Fitting a Minibinder to Ribosomal Protein uL29

The most distinctive residue at this site is a lone phenylalanine, the only one in the target, which has no tryptophan or tyrosine either. Around it lie arginines and lysines, with leucines and an isoleucine nearby. A binder here has to satisfy a greasy ring and a crowd of positive charges at once.

The target is the large ribosomal subunit protein uL29 from an unclassified Parcubacteria group; the sequence may be one domain of it. The binder is a minibinder of 77 residues. The structures are computed, and the effect of each sequence change is inferred from how a structure prediction model scores the interface; nothing is measured.

Target sequence: MKIRDIKQKTEKELKDAHAQLTIKLRSLRFDLKLAKLQSTHVIRQTKQDIARVLTVLQEKHGSSETKTE
Starting binder sequence: QSLSRAERRRHRRALREFVDEEERDFAGQDDEIARLARAIRSGRASPRDRRKLELAREIRRSHEEAFRRVVREALAQ

Predicted structure:
């Protein structure tokens, strides 16, 4: 997921994306421990996506959210 | 359907290792939140610092919800 696409999301969309990604990551981590995961690349990619979403979310949340309704 | 002794052992180990890993992540996250909260309590906190703490707590709750969901699903297996 590209940083540019993430920056276009609203705070609500970013929170929803983060929630879905964190569920995905934990499921992947558990699958890895069960030796059910064929590649660990998806875990790394998911962690990177979470970090990018959190960065943008922190920027939007830290800035005033007094945008016009 | 009963799991073999080896399969139950592997499942328990995997779940224990998953929980241990998540608890380490939570501990780091909780330390960061505690540091922010102390800074706000003892110093001049900006509105930005308060919003940062609010978001950090919300993110922490989201992580716990995701963790509990995965544990619940694992125990149903």
């Amino acid at each position: 997921m590209k940083i540019r696409d993430i920056k276009q999301k609203t705070e609500k969309e970013l929170k929803d994306a983060h929630a879905q990604l964190t569920i995905k990551l934990r499921s992947l981590r558990f699958d890895l421990k069960l030796a059910k995961l064929q590649s660990t690349h998806v875990i790394r990619q998911t962690k990177q996506d979470i970090a990018r979403v959190l960065t943008v979310l922190q920027e939007k949340h830290g800035s005033s959210e007094t945008k016009t309704e | 359907q009963s799991l073999s002794r080896a399969e139950r052992r592997r499942h328990r180990r995997a779940l224990r290792e998953f929980v241990d890993e998540e608890e380490r992540d939570f501990a780091g996250q909780d330390d960061e939140i505690a540091r922010l909260a102390r800074a706000i309590r003892s110093g001049r906190a900006s509105p930005r610092d308060r919003r940062k703490l609010e978001l950090a707590r919300e993110i922490r709750r989201s992580h716990e919800e995701a963790f509990r969901r995965v544990v619940r699903e694992a125990l149903a297996q």

Two binder helices make the contacts. On the first, Phe18 packs against the target's Phe30, Arg26 and Arg29, while Glu21, Glu22 and Asp25 form salt bridges with the target's basic residues. On the second, Leu55, Ile59, Ala66, Val70 and Ala74 line a mostly hydrophobic face, and Arg51 reaches the loop at target His61 and Gly62. This design is the first baseline, and each mutant is compared with the baseline of the moment.

The first mutant combines Phe18Leu, Arg51Trp and Glu58Lys. In the baseline, Phe18 packs on target Arg26, Arg29 and Phe30, Arg51 packs on and hydrogen-bonds to the His61 loop, and Glu58 forms a salt bridge with target Lys15. Within the binder, these changes are predicted to decrease its affinity for the target greatly. The model settles on no reliable placement, so there are no new contacts to read. One likely factor is charge, since Lys58 would face Lys15, but the three changes are not separated. The baseline stays.

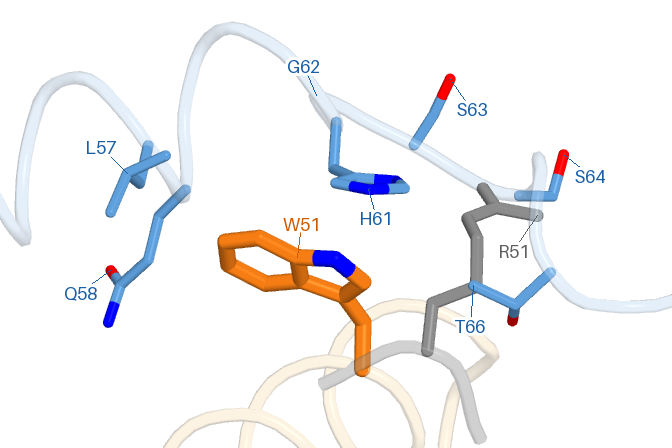
Close-up of Arg51Trp, with the old side chain in gray, the new one in orange and target residues including Leu57, Gln58, His61 and Gly62 in blue. Dashes in these pictures mark polar contacts in a single prediction; some don't hold up in repeat predictions, and the text doesn't count them.

The next mutant carries Arg48His, Glu54Ser and Leu55Asp. Arg48 and Glu54 make only slight contact, with target Gly62 and His61 respectively, while Leu55 packs on target Leu57, Gln58 and His61. With these changes, the binder is predicted to hold the target less firmly. Asp55 hydrogen-bonds to His61 but loses the packing, residues 48 and 54 lose their light contacts, and the backbone of Arg51 loses its hydrogen bond to His61. An acid is probably a poor neighbor for Leu57, though the blame may be shared. The baseline stays.

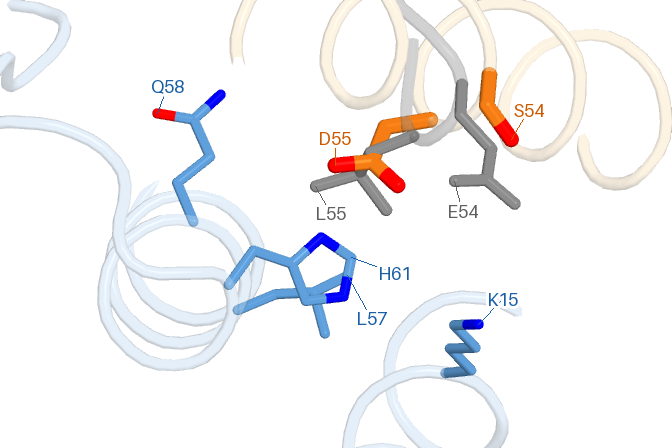
Close-up of Leu55Asp and Glu54Ser beside target Lys15, Leu57, Gln58 and His61.

Now a single change, Ile59Val. Ile59 sits mid-helix and packs on target Leu54. Here is the call for Ile59Val: predicted binding is up. Val59 keeps Leu54 and also packs on target His18. Nearby, binder His63 trades its hydrogen bond with His18 for one with target Arg26 and no longer packs on Thr22, and Leu55 no longer packs on His61. The slimmer side chain may simply fit better between its neighbors. This mutant becomes the baseline.

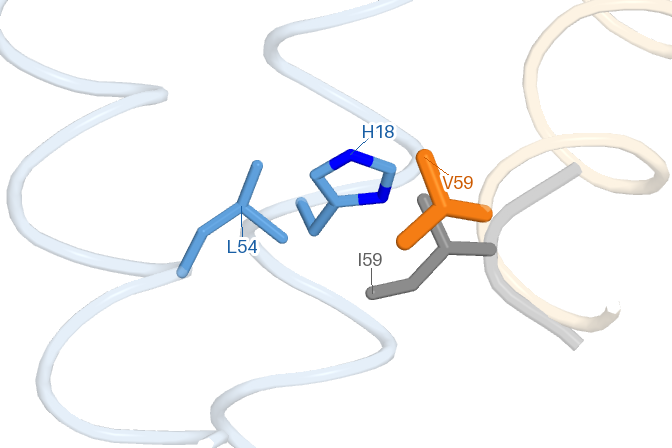
Close-up of Ile59Val beside target His18 and Leu54.

The following mutant joins Arg51Lys, Val59Phe and Arg69Pro. Arg51 now hydrogen-bonds to the backbone of target His61, packs on His61, Gly62 and Glu65, and forms a salt bridge with Glu65. Val59 packs on His18 and Leu54, and Arg69 on Ile23. There is reason to expect that this combination makes binding to the target much weaker. No trustworthy pose emerges. Proline tends to disrupt a helix, and residue 69 lies within one, so that is a plausible cause, but the bulk of Phe59 is another. The baseline stays.

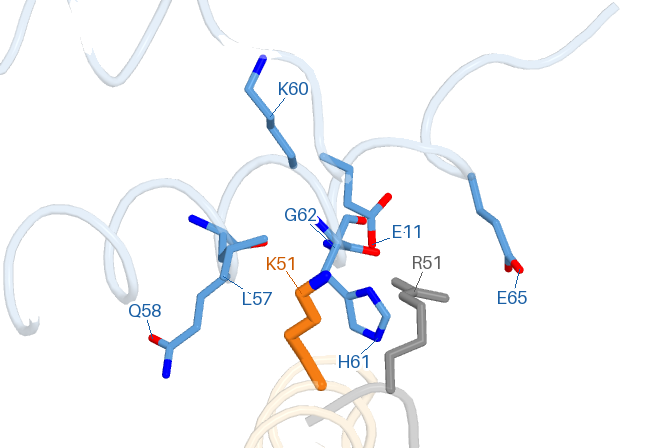
Close-up of Arg51Lys, laid onto the earlier design's pose, near target Glu11, His61, Gly62 and Glu65.

Arg51Lys returns in the next mutant, this time with Glu17Arg and Leu55Ile. Glu17 packs on target Lys33, Leu55 packs on Leu57 and Gln58, and Arg51 has the loop contacts just described. Within the binder, these changes are not predicted to alter its affinity for the target appreciably. Arg17 still packs on Lys33 and Ile55 keeps both of its partners. Lys51 packs on Gln58 and His61 but gives up the salt bridge and the hydrogen bond. Much of the packing survives, which may be why little changes. The baseline stays.

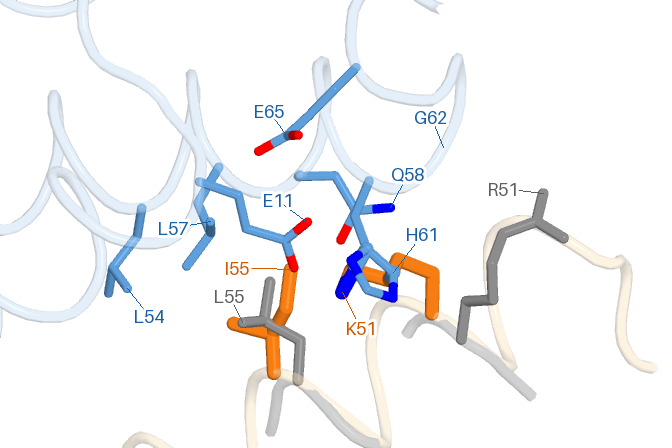
Close-up of Arg51Lys and Leu55Ile beside target Leu54, Leu57, Gln58 and His61.

Arg51Met and Arg69Asn come next. Arg51 still bonds to the His61 backbone and pairs with target Glu65, and Arg69 packs on Ile23. With this pair, the binder is predicted to hold the target less firmly. Met51 packs on His61 and Gly62 but, being uncharged, cannot pair with Glu65, and Asn69 only grazes Ile23. These losses probably matter, though their shares are unknown. The baseline stays.

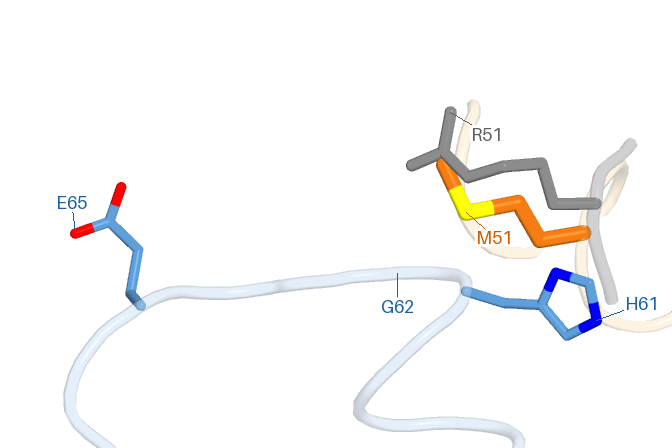
Close-up of Arg51Met beside target His61, Gly62 and Glu65.

The next mutant has one change, Phe18Ile. Phe18 packs on target Arg26, Arg29 and Phe30. Here is the call for Phe18Ile: predicted binding is sharply down. The model gives no dependable placement, so the new contacts are unknown. With nothing else altered, the drop belongs to this position, and the likely reason is the loss of an aromatic ring that suits both Phe30 and the arginines. The baseline stays.

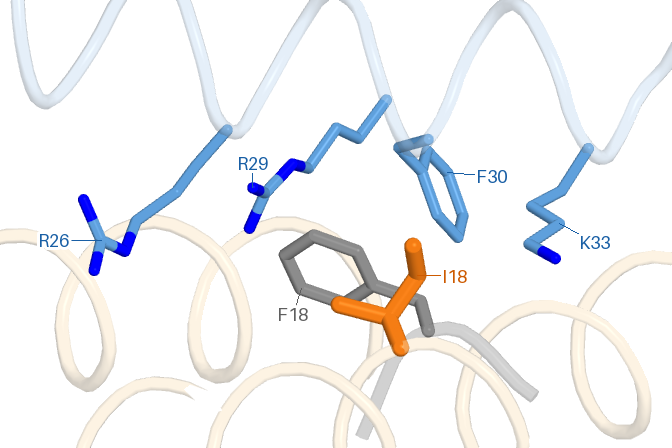
Close-up of Phe18Ile beside target Arg26, Arg29, Phe30 and Lys33.

Glu17Tyr, Leu55Asn and Val70Met are made together. Glu17 packs on target Lys33, Leu55 on Leu57 and Gln58, and Val70 on Arg26 and Phe30. There is reason to expect that this set makes binding to the target much weaker. Again the pose is too uncertain to read. Asn55 would set a polar group against Leu57, a plausible part of the problem, but no single change can be blamed. The baseline stays.

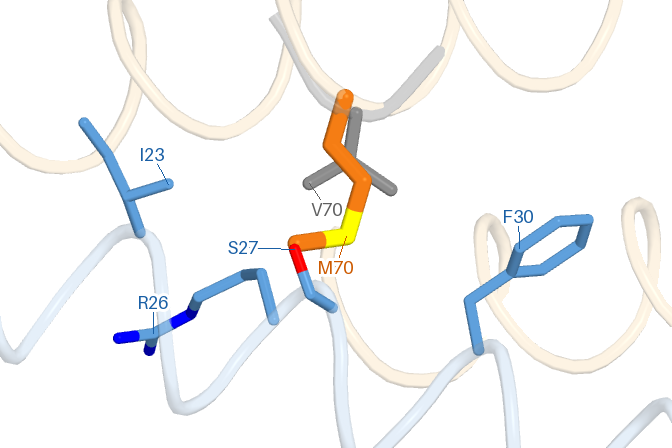
Close-up of Val70Met, laid onto the earlier design's pose, near target Ile23, Arg26, Ser27 and Phe30.

Three changes on the first helix follow: His11Asn, Leu15Met and Glu21Asp. His11 packs on target Phe30 and Leu34, Leu15 packs on Phe30, and Glu21 forms a salt bridge with Lys33. Within the binder, these changes are predicted to leave its affinity for the target about the same. Asn11 keeps Leu34 but loses Phe30, Met15 still packs on Phe30, and Asp21 keeps the salt bridge. The changes are conservative where it seems to count, in charge at 21 and greasiness at 15. The baseline stays.

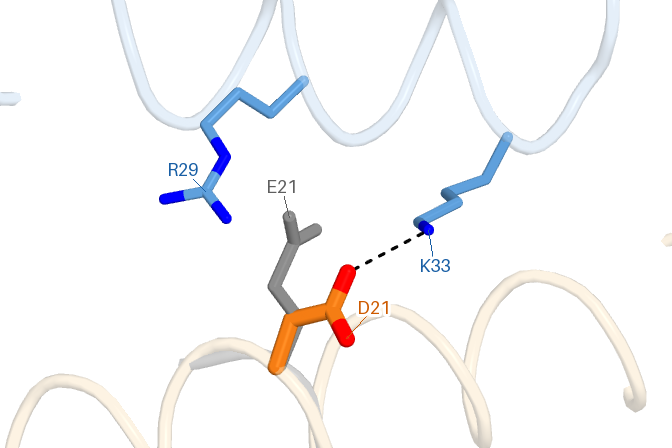
Close-up of Glu21Asp beside target Arg29 and Lys33.

The same helix is altered again with His11Lys, Ala14Lys and Glu21Leu. His11 and Glu21 have the contacts just given, and Ala14 packs on target Lys33 and Leu34. With these three, the binder is predicted to hold the target far less firmly. No clear arrangement comes out of the model. The set adds positive charge and removes a negative one beside a basic surface, so repulsion is a reasonable guess for the group as a whole. The baseline stays.

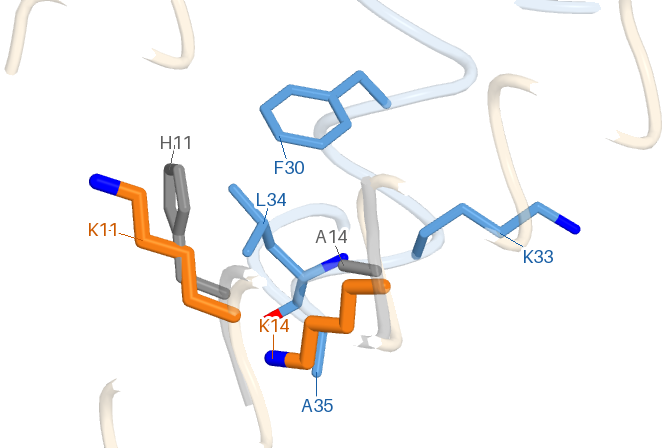
Close-up of Ala14Lys and His11Lys, laid onto the earlier design's pose, near target Phe30, Lys33 and Leu34.

Next come Phe26Met, Leu55Ile and Arg69Leu. Phe26 has no steady contact with the target, Leu55 packs on Leu57 and Gln58, and Arg69 packs on Ile23. Here is the call for this trio: predicted binding is up. Met26 still makes no steady contact, while Ile55 and Leu69 keep their partners. Elsewhere, Arg51 gains a hydrogen bond to the backbone of Leu57 and packing on Gln58, and Ala66 gains packing on Arg26. Leucine is a natural match for Ile23, which may help, but the gain belongs to the trio. This mutant becomes the baseline.

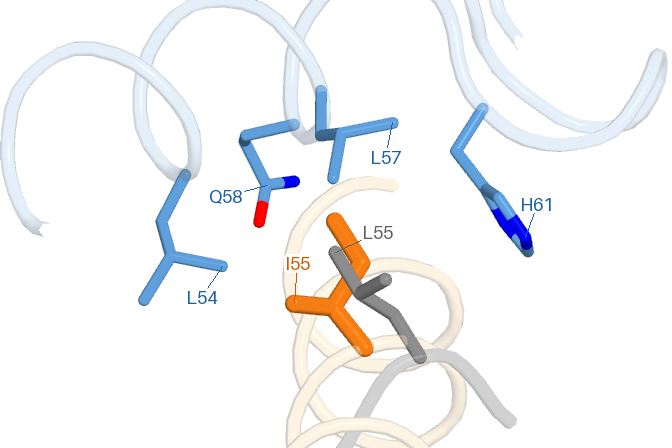
Close-up of Leu55Ile beside target Leu54, Leu57, Gln58 and His61.

The next mutant carries Glu21Gln, Glu54Ile and Val70Leu. Glu21 now forms salt bridges with both Arg29 and Lys33, Glu54 hydrogen-bonds to His61, and Val70 packs on Arg26, Ser27 and Phe30. There is reason to expect that these changes make binding to the target much weaker. The predicted pose cannot be relied on. Two acids disappear from a binder that faces many basic residues, a likely contributor, though Val70Leu may also play a part. The baseline stays.

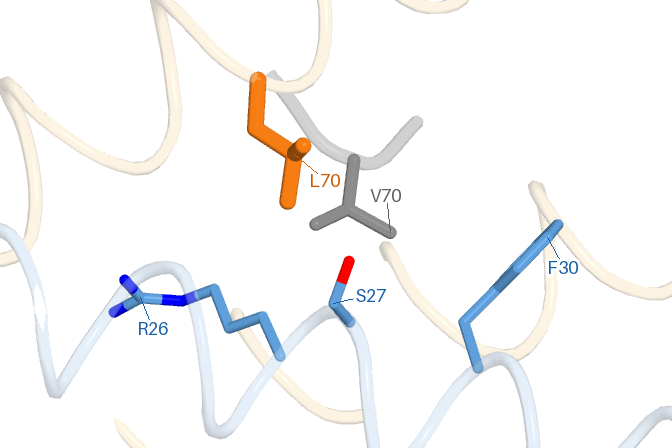
Close-up of Val70Leu beside target Arg26, Ser27 and Phe30.

Glu17Ser and Ser62His are paired in the following mutant. Glu17 packs on target Lys33, and Ser62 just brushes His18 and Thr22. Within the binder, these changes are predicted to increase its affinity for the target. His62 packs on Lys15, His18, Ala19 and Thr22 and hydrogen-bonds to His18. Ser17 still packs on Lys33 and adds a hydrogen bond to it. Glu58 gains packing on Lys15, while Glu22 loses its salt bridge with Arg29 and His63 its hydrogen bond with Arg26. The larger side chain at 62 probably helps by reaching more of the target, but the pair is not split. This mutant becomes the baseline.

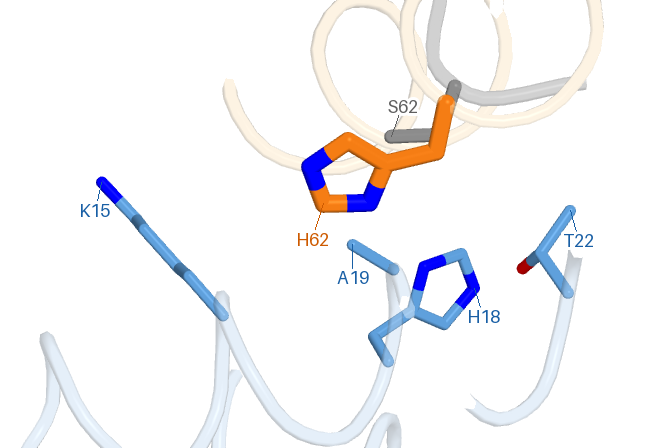
Close-up of Ser62His beside target Lys15, His18, Ala19 and Thr22.

Leu15Val is tried alone. Leu15 packs on target Phe30. With Leu15Val, the binder is predicted to hold the target about as firmly. Val15 still packs on Phe30, although His11 loses its contact with Phe30 and Phe18 its contact with Arg29. Valine is smaller but still hydrophobic, which may be enough here. The baseline stays.

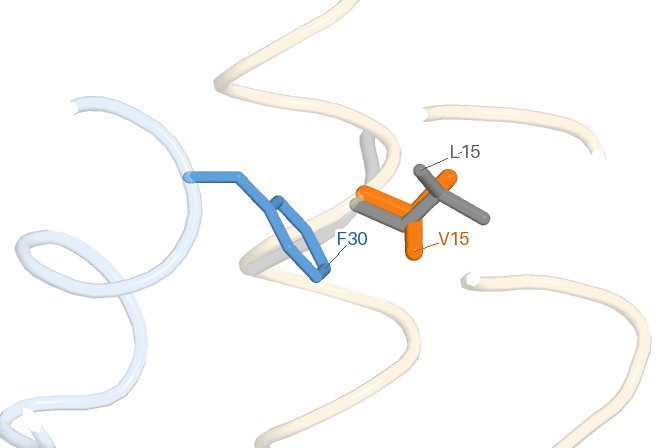
Close-up of Leu15Val beside target Phe30.

Phe18Leu comes back, now with His63Tyr. Phe18 packs on target Arg26, Arg29, Phe30 and Lys33, and His63 packs on Arg26. Here is the call for the pair: predicted binding is sharply down. The new side chains cannot be placed with confidence. Leucine is greasy but has no aromatic ring, which probably hurts at 18; the effect of Tyr63 cannot be separated from it. The baseline stays.

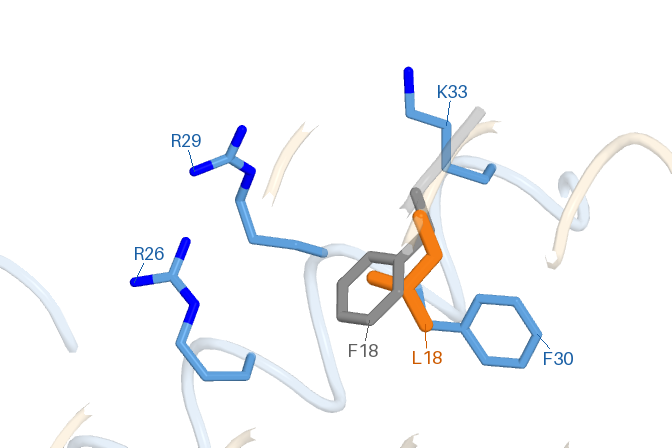
Close-up of Phe18Leu, laid onto the earlier design's pose, near target Arg26, Arg29, Phe30 and Lys33.

Another mutant combines Ala14Lys, Phe18Tyr and Ala74Glu. Ala14 packs on target Lys33 and Leu34, Phe18 has the four partners just named, and Ala74 packs on Phe30. There is reason to expect that this combination makes binding to the target much weaker. Once more there is no firm pose. Every change adds a polar or charged group near Phe30 or Leu34, which seems a poor match, but the three are not separated. The baseline stays.

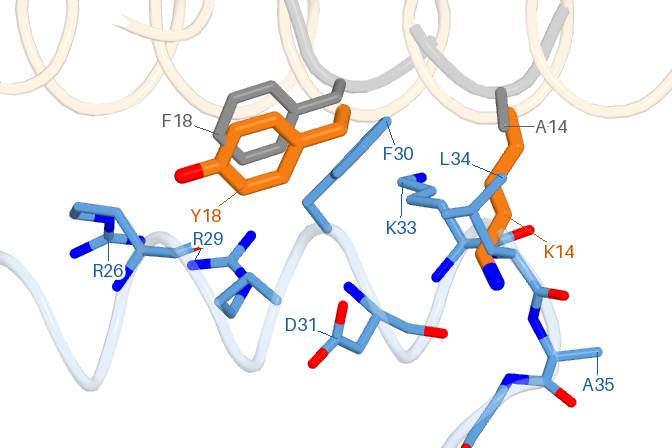
Close-up of Phe18Tyr and Ala14Lys, laid onto the earlier design's pose, near target Arg26, Arg29, Phe30, Lys33 and Leu34.

His11Ser and Arg51Phe are made together. His11 packs on target Phe30 and Leu34. Arg51 forms a salt bridge with Glu11, hydrogen-bonds to the backbone of Leu57, and packs on Gln58 and His61. Within the binder, these changes are predicted to decrease its affinity for the target. Phe51 packs on Leu57, Gln58 and His61, but Ser11 only skims Leu34, Ile55 loses Gln58 and Glu58 loses Lys15. Phenylalanine cannot replace the charge pairing with Glu11, a likely part of the cost. The baseline stays.

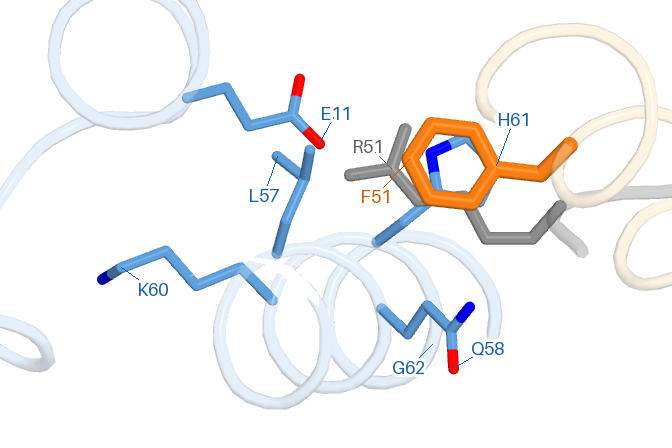
Close-up of Arg51Phe beside target Glu11, Leu57, Gln58, His61 and Gly62.

The best design overall is therefore the mutant that brought in Ser17 and His62, on top of Val59, Met26, Ile55 and Leu69. It is predicted to bind far better than the starting design.

Final binder sequence: QSLSRAERRRHRRALRSFVDEEERDMAGQDDEIARLARAIRSGRASPRDRRKLEIAREVRRHHEEAFRLVVREALAQ

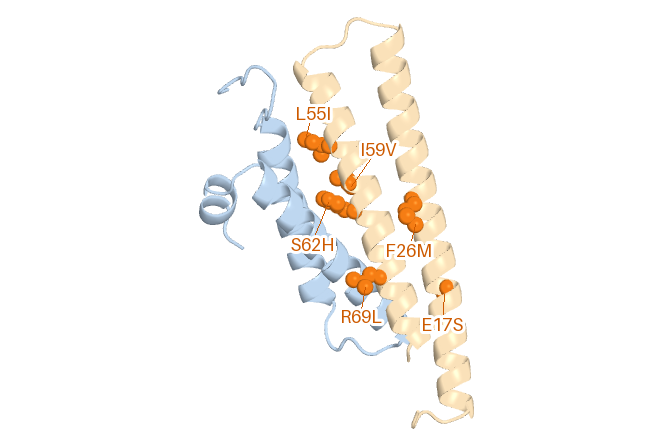
The whole final complex, with the target in pale blue, the binder in pale orange and the side chains that differ from the start as orange spheres.

What, then, does this target want from a binder? Around its Phe30, the predictions favor phenylalanine at binder position 18. Isoleucine alone brings a large predicted loss, and leucine and tyrosine appear only in mutants that fall just as far. Position 15 is more forgiving: valine alone costs little, and methionine is tolerated in company. Alanine suits positions 14 and 74, while lysine at 14 and glutamate at 74 are best avoided, though neither was tested alone.

The target's arginines and lysines favor acids at binder positions 21, 22 and 25. Aspartate seems acceptable at 21, whereas leucine and glutamine there belong to mutants with large losses; 22 and 25 were never varied. Glu54 and Glu58 sit near Lys15 and are worth keeping, with the same caution about combined changes. Position 17 accepts serine, glutamate or arginine in some settings, so its demands are looser.

On the second helix, the predictions favor leucine or isoleucine at 55, valine at 59 and 70, and leucine at 69, and they give reason to avoid polar residues at 55, proline at 69 and added bulk at 59. Of these, only Ile59Val was isolated. Histidine at 62 looks useful for its broad contact around His18. At 51, a positive charge near Glu11 and the His61 loop looks safest: arginine is favored, lysine is tolerated in one mutant, and the uncharged replacements all appear in mutants that lose ground.